Editing an antibody Fv against a GIY-YIG domain-containing protein

Target, a GIY-YIG domain-containing protein from a viral metagenome: MVCSKCKQPGHNVTSCNMVSPMTEPTYVPPEKKENTYYCYFLGQHNNWNGQTYNGYTTNLKRRLRQHNGEIKGGAWATTAKDNGSWSFIAVLTSSSWQSISRAMACEWNCRYPTRKKPRPKIYAGSEGRINSLSEIFTHIKDDVRLYIHPEFYDQSVNLNLPSHVTLCTNLDELSNK

Starting Fv, numbered sequentially along each chain: VH: EVQLVQSGAEVKKPGASVKVSCKASGYTFYNYYMYWVRQAPGQGLEWIGEILLFILLKNFNEKFKSRATLTVDTSTSTAYLELSSLRSEDTAVYYCARLSLEYYWGQGTLVTVSS VL: DIQMTQSPSSLSASVGDRVTITCKASQNVDDTLAWFQQKPGKAPKGLIRSADTLLSGVPSRFSGSGSGTDFTLTISSLQPEDFATYYCQQDNDDWVTFGQGTKVEIK

Predicted starting complex, target first:
């Protein structure tokens, strides 16, 4: 018999003392949905030497569209009236990233490769951001899969990437998102 | 000017595969998603899937996921849809499209599946 | 997963009429809705993106409105070249769905 008012067994609605008869059930938070977390870098494909950006997301397609002004919600540092020029230049992911706080920590390390403000001028522009990956991975120890835009692939193979970073060149590996 | 030019019409037997090409010009196609859509005779538009080149982002309509393959060749700026295990209900016009900022469609490729 | 339902499925109208086509999503799609025009034997042509943004080269008699689940395409004064089939399309993240189409015929 289950009480229709409190949903607890052992009494009915007419005998329910919902304030006092038993210990409140242990709160079980809603299960989080499993998400893949990404850290990413943007360059401007009409001017690779121009402004860059880095961030994190669980949905690369939606985030890119936000940055390019195609949908609401994401274009504060990247939106100009005519700005449809953003492209991913690098994408990072790890199966060990099981919470948003891990992605945020990765994003901060990407933003500040030296772990100090400001980011050095040698890391400016798309080329500079790709070069900064060597220093970033001295601080990020997770097993990371790294995807690089073709414009910068030759440059990326000259980086001294540590053994916990896999440079992914198979175009079929990210089948969703 | 942006153009998407598709391969010519195909006639196939049930159980065969077809590979439709879509050559892009007038823009750097690997910076944008390429969509694939089909339309059976007298029917509406049906999304097959999409691909963003180089970070390998693919999304598929679950209906096609086991039979459809999306690939690209960056050296020729060409996207490909391959559909395997063809059936008569796969008879349709197949389109590639860029549906980002400004919208562009290929001219369509008729695939006819008949015994 | 997301169903897009257009109304009406067809309509007859005269040149100069105001035409309204609606599109209803089975769940919230924010503003990720586009409208397309298709004439027989031709590829679709984009009209509206992002619910209300007119694409280049599209006449100003076309307008879009709505957000969330309810969207409208309006043709303020129908022209002879507007007799076609119209589709809505949502593109919310991981899948794309088209409405079933609305055929606009000459009365």
């Amino acid at each position: 018999m289950v009480c229709s008012k409190c949903k607890q067994p052992g009494h009915n609605v007419t005998s329910c003392n919902m304030v006092s008869p038993m210990t409140e059930p242990t709160y079980v938070p809603p299960e989080k949905k499993e998400n893949t977390y990404y850290c990413y870098f943007l360059g401007q494909h009409n001017n690779w030497n121009g402004q860059t950006y880095n961030g994190y997301t669980t949905n690369l397609k939606r985030r890119l569209r936000q940055h390019n002004g195609e949908i609401k919600g994401g274009a504060w540092a990247t939106t100009a009236k005519d700005n449809g020029s953003w492209s991913f230049i690098a994408v990072l992911t790890s199966s060990s990233w099981q919470s948003i706080s891990r992605a945020m920590a990765c994003e901060w390390n990407c933003r500040y490769p030296t772990r100090k403000k400001p980011r050095p001028k040698i890391y400016a522009g798309s080329e500079g951001r790709i070069n900064s990956l060597s220093e970033i991975f001295t601080h990020i120890k997770d097993d990371v899969r790294l995807y690089i835009h073709p414009e910068f692939y030759d440059q990326s193979v000259n980086l001294n990437l540590p053994s916990h970073v896999t440079l992914c060149t198979n175009l079929d590996e990210l089948s969703n998102k | 000017e942006v153009q998407l030019v598709q391969s010519g019409a195909e006639v196939k037997k049930p159980g065969a595969s077809v590979k439709v090409s879509c050559k892009a010009s007038g823009y750097t196609f690997y910076n944008y998603y390429m969509y694939w859509v089909r339309q059976a005779p007298g029917q509406g538009l049906e999304w097959i899937g999409e691909i963003l080149l180089f970070i390998l982002l693919k999304n598929f309509n679950e209906k096609f996921k086991s039979r459809a393959t999306l690939t690209v060749d960056t050296s020729t700026s060409t996207a490909y849809l391959e559909l395997s295990s063809l059936r008569s209900e796969d008879t349709a016009v197949y389109y590639c499209a860029r549906l980002s900022l400004e919208y562009y469609w290929g001219q369509g490729t008729l695939v006819t599946v008949s015994s | 997963d997301i169903q897009m339902t257009q109304s009406p499925s067809s309509l007859s109208a005269s040149v100069g009429d105001r035409v309204t086509i609606t599109c209803k999503a089975s769940q919230n799609v924010d503003d990720t809705l586009a409208w397309f025009q298709q004439k027989p034997g031709k590829a679709p042509k984009g009209l509206i993106r992002s619910a209300d943004t007119l694409l280049s080269g599209v006449p100003s008699r076309f307008s879009g409105s709505g957000s969330g689940t309810d969207f409208t395409l309006t043709i303020s004064s129908l022209q002879p070249e507007d007799f076609a089939t119209y589709y809505c399309q949502q593109d919310n993240d991981d899948w794309v769905t088209f409405g079933q189409g609305t055929k606009v015929e000459i009365k």

The structures and binding outcomes described here are computed, not measured.

Q: In round 1, suppose heavy-chain p.Asn31Asp + p.Leu56Ser is introduced into the starting design, the first parent. What happens to binding?

A: It probably weakens. Heavy-chain Asp31 keeps the hydrogen bonds to target Ser87 and His149 but loses contact with His45. Heavy-chain Leu56 lies along target Asn170 through Glu173, whereas the smaller serine reaches only Leu171. Either edit could be responsible, and neither is kept.

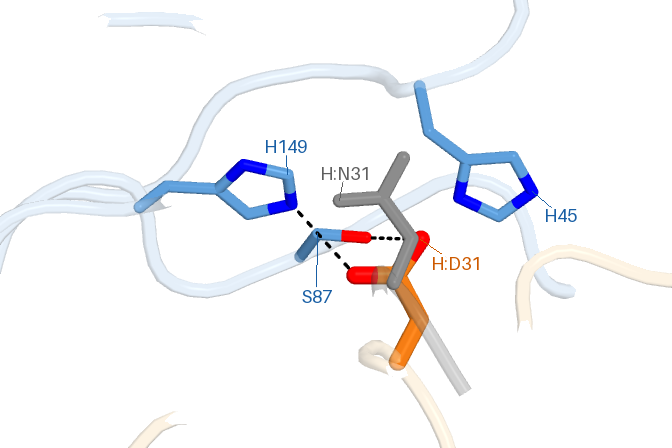
Heavy-chain p.Asn31Asp beside target His45, Ser87 and His149, with the old side chain gray, the new one orange and target residues blue. In every panel, a dashed line is a polar contact in that particular model; a bond that most other predictions lack is treated as absent in the text.

Q: In round 2, what is the expected outcome of heavy-chain p.Asn31Val relative to the parent?

A: Binding is likely much impaired, so the parent stays. Valine still touches target His45 but cannot make asparagine's hydrogen bonds to Ser87 and His149. The pose shifts, separating heavy-chain Phe54 from target Pro150. Valine's branched shape may matter more here than the missing bonds.

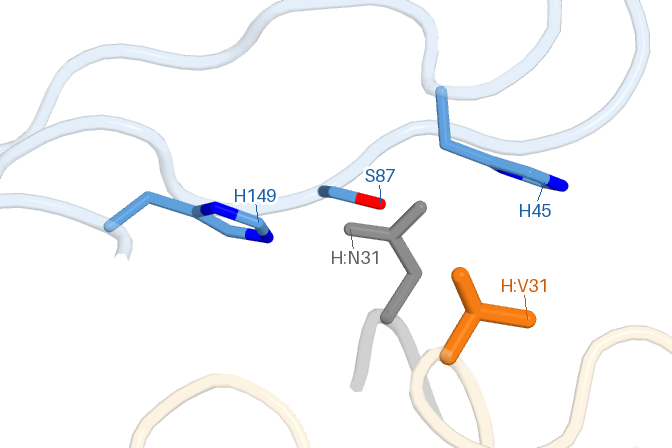
Heavy-chain p.Asn31Val beside target His45, Ser87 and His149.

Q: Would round 3, heavy-chain p.Asn59Gln, be a step backward or forward?

A: Backward: predicted binding worsens, and the edit is dropped. Both amides merely graze target Lys61, so local contacts explain little. The pose shifts, however, and light-chain Asp30 loses its salt bridge to target Arg62, although light-chain Asp93 gains one to target Arg65.

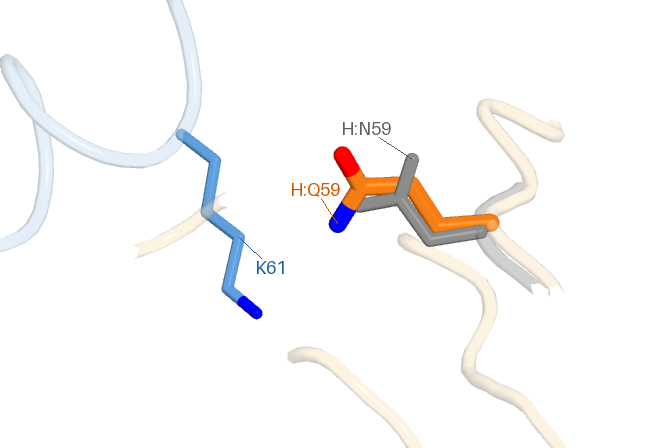
Heavy-chain p.Asn59Gln near target Lys61, with the old binder overlaid on the new pose.

Q: Is round 4, heavy-chain p.Asn31Ser, affinity-enhancing, affinity-reducing or neutral?

A: It is predicted to enhance affinity and becomes the parent. Serine gives up packing against target His45 but keeps the hydrogen bonds to Ser87 and His149. Heavy-chain Thr28 now meets target His45, heavy-chain Tyr33 bonds to the target Lys61 backbone, and heavy-chain Phe54 reaches target Tyr147. The shorter side chain may let its neighbours settle closer.

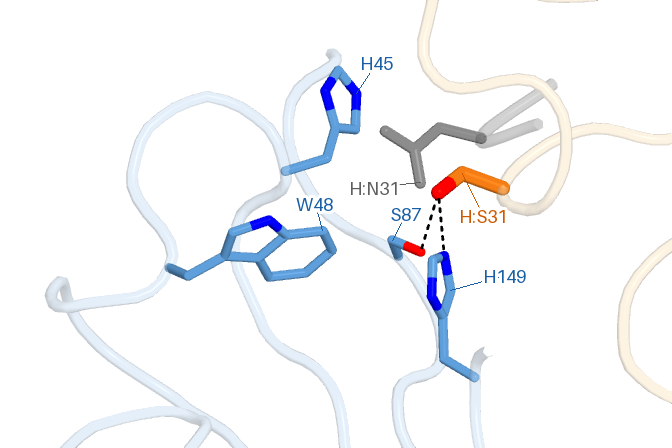
Heavy-chain p.Asn31Ser beside target His45, Trp48, Ser87 and His149.

Q: Should I worry about binding in round 5, heavy-chain p.Tyr33Leu + p.Ile55Pro?

A: No, it is expected to improve, and both edits carry forward. Heavy-chain Leu33 rests against target Lys61 without tyrosine's hydrogen bond. Heavy-chain Pro55 keeps isoleucine's contact with target Val91 and trades Tyr147 for Phe88 and Leu174, while heavy-chain Phe54 gains target Ile89 and Ala90. A compact ring plausibly suits this hydrophobic patch, but this round cannot separate the edits.

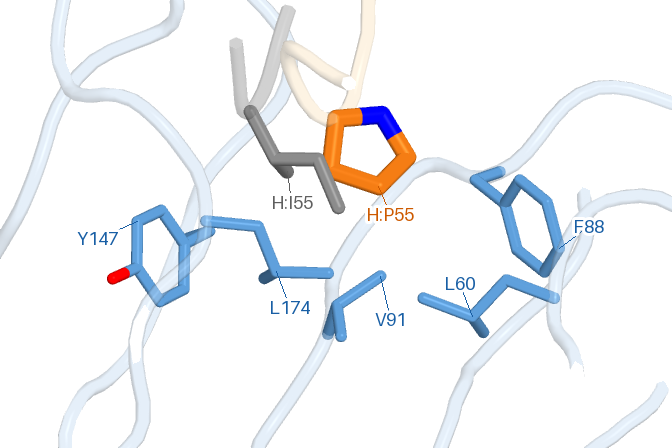
Heavy-chain p.Ile55Pro among target Leu60, Phe88, Val91, Tyr147 and Leu174.

Q: I am considering ordering the round 6 variant, light-chain p.Thr32Val. Does it bind better or worse than the parent?

A: Neither, by prediction, so the parent stands. The two similarly shaped side chains both lean on target Ile71, suggesting that threonine's hydroxyl adds little.

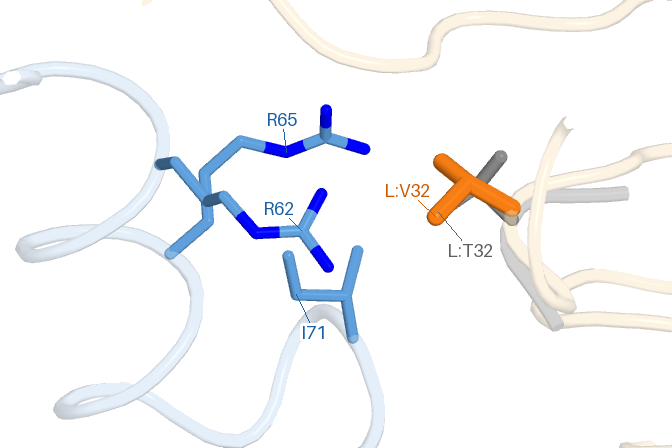
Light-chain p.Thr32Val beside target Arg62, Arg65 and Ile71.

Q: Suppose round 7 introduces heavy-chain p.Pro55Phe. What happens to binding?

A: It probably weakens greatly, and proline stays. Phenylalanine leaves target Phe88, Val91 and Leu174 for Leu171 alone, and heavy-chain Phe54 loses target Ile89 and Ala90. Hydrophobicity seems insufficient: the larger ring may not fit, or the loop may need proline's constrained backbone.

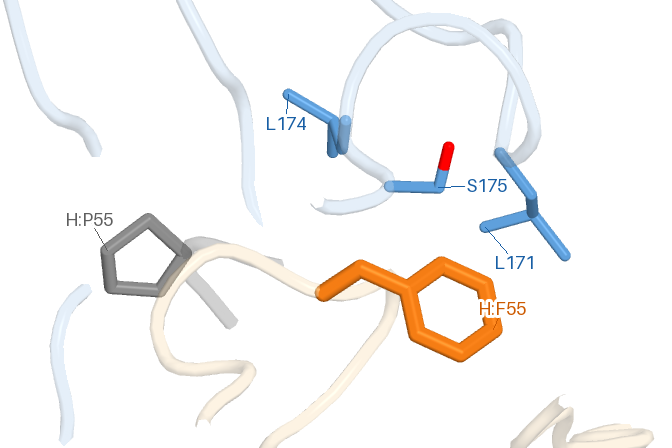
Heavy-chain p.Pro55Phe near target Leu171, Leu174 and Ser175, with the old binder overlaid on the new pose.

Q: What outcome is expected in round 8 from light-chain p.Arg49His?

A: Binding is likely comparable to the parent's, and the edit is not kept. At this framework position, both residues hydrogen-bond to the backbone of target Glu70, an interaction that needs no positive charge.

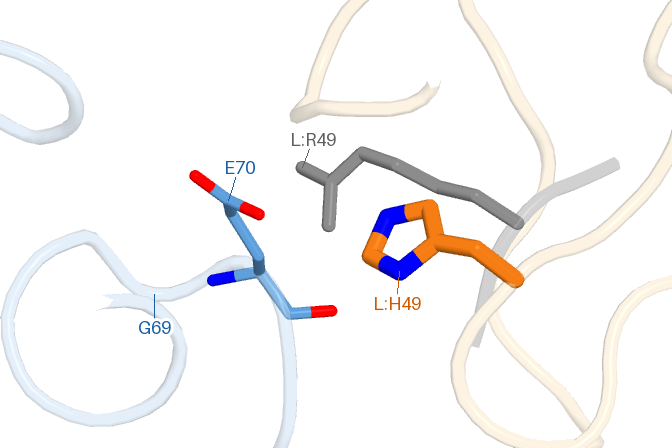
Light-chain p.Arg49His beside target Gly69 and Glu70.

Q: Would round 9, heavy-chain p.Ser100Gly, be a step backward or forward?

A: The prediction is more like standing still, so serine remains. Glycine removes this CDR-H3 residue's hydrogen bond to target Glu70, leaving only a glancing contact. That bond apparently contributes little, perhaps because water can replace it.

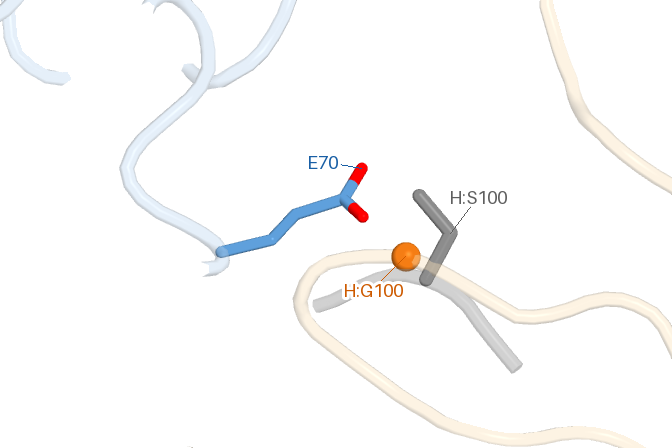
Heavy-chain p.Ser100Gly beside target Glu70.

Q: Is round 10, heavy-chain p.Ser31Ala, affinity-enhancing, affinity-reducing or neutral?

A: It is computed to be neutral and is not adopted. In the current parent, heavy-chain Ser31 touches target His45 and hydrogen-bonds to target Ser87. Alanine keeps only the first contact, suggesting that the hydroxyl is dispensable here.

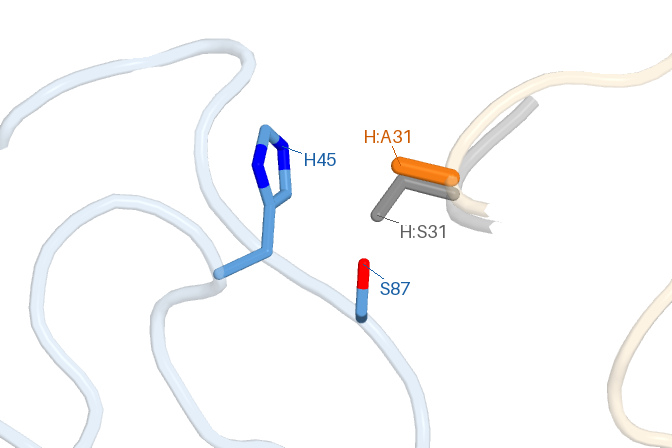
Heavy-chain p.Ser31Ala beside target His45 and Ser87.

Q: Should I worry about binding in round 11, heavy-chain p.Thr28Ser + p.Ser31Asn?

A: No, the pair seems to leave modelled binding alone, and the parent stays. Heavy-chain Ser28 mostly loses threonine's contact with target His45, while heavy-chain Asn31 hydrogen-bonds to that histidine instead of target Ser87. These changes may offset each other, or both may be minor.

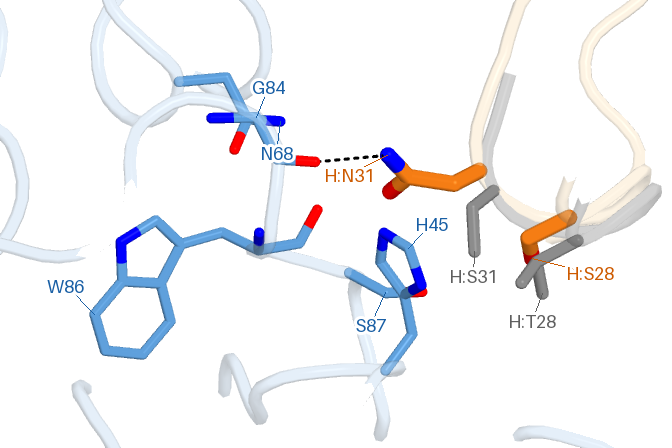
Heavy-chain p.Thr28Ser + p.Ser31Asn near target His45, Asn68, Gly84, Trp86 and Ser87.

Q: I am considering ordering the round 12 variant, heavy-chain p.Leu53Pro. Does it bind better or worse than the parent?

A: Better: predicted binding improves, making it the new parent. Both residues only skim target Asn170, so the benefit looks indirect, perhaps from proline reshaping CDR-H2. Heavy-chain Lys58 gains a salt bridge to target Glu173, and heavy-chain Thr74 takes over from Tyr30 in hydrogen-bonding to target Asn170. Heavy-chain Tyr30 now meets target His149, although heavy-chain Phe54 leaves target Ala90.

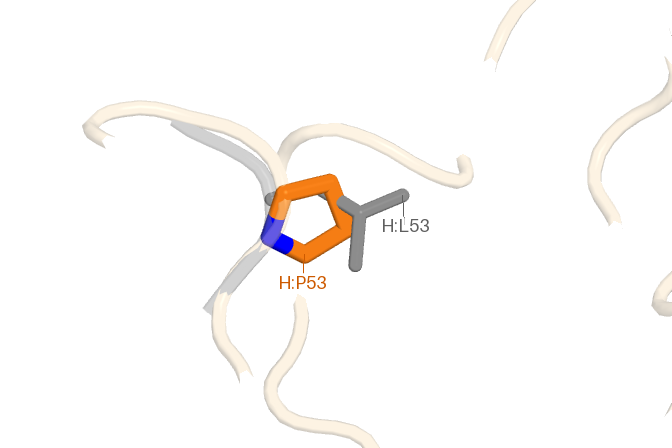
Heavy-chain p.Leu53Pro, with no target residue close enough to draw.

Q: Suppose round 13 introduces heavy-chain p.Glu50Gln + p.Asn59Tyr. What happens to binding?

A: Probably little changes, and neither edit is kept. Uncharged heavy-chain Gln50 forfeits the salt bridge to target Lys61, while heavy-chain Tyr59, larger than asparagine, settles against target Lys61 and Lys177. The added packing may compensate, but neither edit is tested alone.

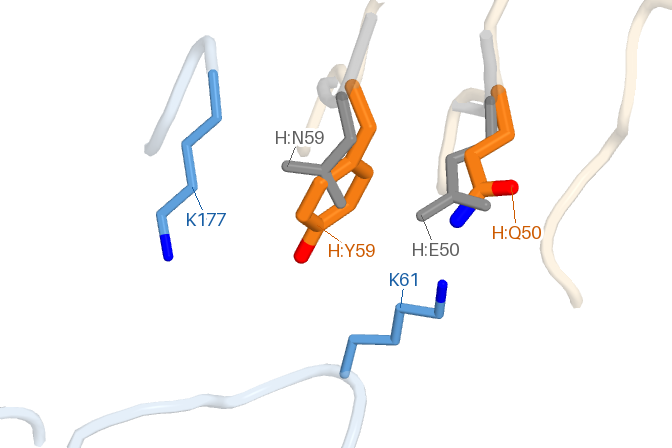
Heavy-chain p.Glu50Gln + p.Asn59Tyr beside target Lys61 and Lys177.

Q: What outcome is expected in round 14 from heavy-chain p.Thr28Ser alone?

A: Binding likely matches that of the parent, which is retained. Serine contacts target His45 as threonine does, so the extra methyl group appears unnecessary.

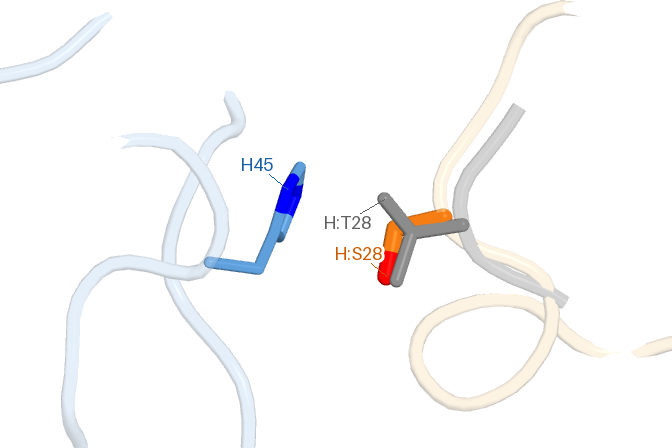
Heavy-chain p.Thr28Ser beside target His45.

Q: Would round 15, heavy-chain p.Thr28Ser + p.Pro55Ile, be a step backward or forward?

A: It is predicted to be a large step backward and is discarded. Heavy-chain Ser28 still touches target His45 and is neutral alone in this parent, which implicates the isoleucine. Heavy-chain Ile55 keeps target Leu174 but exchanges Phe88 and Val91 for Tyr147. The pose shifts, and heavy-chain Tyr30, Phe54 and Thr74 all lose target Asn170. Proline probably both fits the patch and positions the loop.

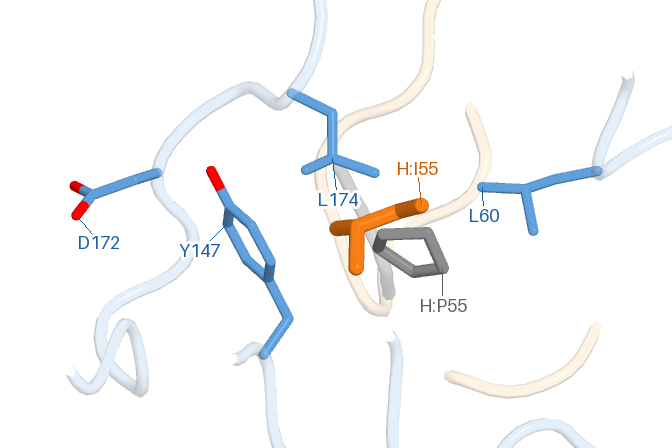
Heavy-chain p.Pro55Ile near target Leu60, Tyr147, Asp172 and Leu174, with the old binder overlaid on the new pose.

Q: Is round 16, light-chain p.Asp93Leu, affinity-enhancing, affinity-reducing or neutral?

A: It is predicted to be neutral, leaving the parent in place. Leucine loses aspartate's hydrogen bond to target Asn59, and the pose shifts. Its backbone still bonds to target Lys61, which may explain why such a different side chain is tolerated.

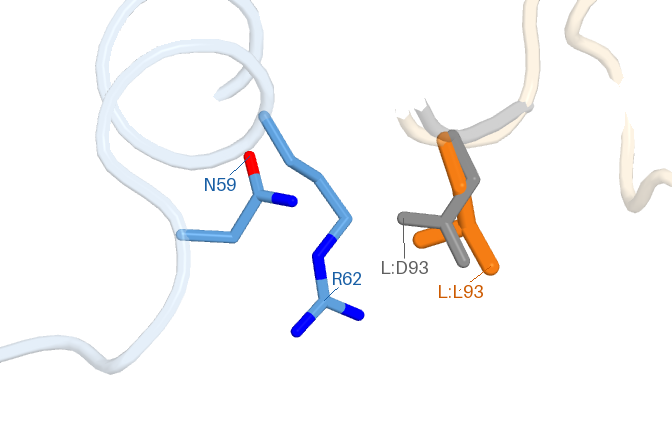
Light-chain p.Asp93Leu near target Asn59 and Arg62, with the old binder overlaid on the new pose.

The best design comes from round 12, carries heavy-chain p.Asn31Ser + p.Tyr33Leu + p.Leu53Pro + p.Ile55Pro, and is predicted to bind far better than the start, with a confidently modelled interface: VH: EVQLVQSGAEVKKPGASVKVSCKASGYTFYSYLMYWVRQAPGQGLEWIGEILPFPLLKNFNEKFKSRATLTVDTSTSTAYLELSSLRSEDTAVYYCARLSLEYYWGQGTLVTVSS VL: DIQMTQSPSSLSASVGDRVTITCKASQNVDDTLAWFQQKPGKAPKGLIRSADTLLSGVPSRFSGSGSGTDFTLTISSLQPEDFATYYCQQDNDDWVTFGQGTKVEIK

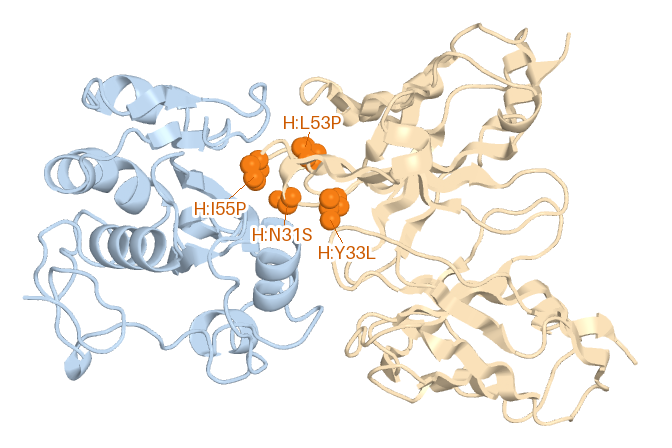
The final complex, with the target pale blue, the binder pale orange and side chains that differ from the start as orange spheres.

Against this target, the predictions favor a hydrophobic CDR-H2 shaped by prolines at heavy-chain positions 53 and 55. Heavy-chain Pro55 sits against target Phe88, Val91 and Leu174, while aromatic heavy-chain Phe54 spans target Phe88, Ile89, Tyr147 through Pro150, and Asn170. Near target His45 and Ser87, they favor a small residue at heavy-chain position 31, where serine and alanine fare alike.

Acidic heavy-chain Glu50 and light-chain Asp91 pair with target Lys61, and Asp91 also with target Arg65, though neither charge is tested in isolation. Heavy-chain positions 28 and 100 and light-chain positions 32, 49 and 93 tolerate the substitutions tried. The predictions argue against glutamine at heavy-chain position 59 and the heavy-chain Asp31 and Ser56 combination, and most strongly against valine at heavy-chain position 31 or replacing heavy-chain Pro55 with phenylalanine or isoleucine.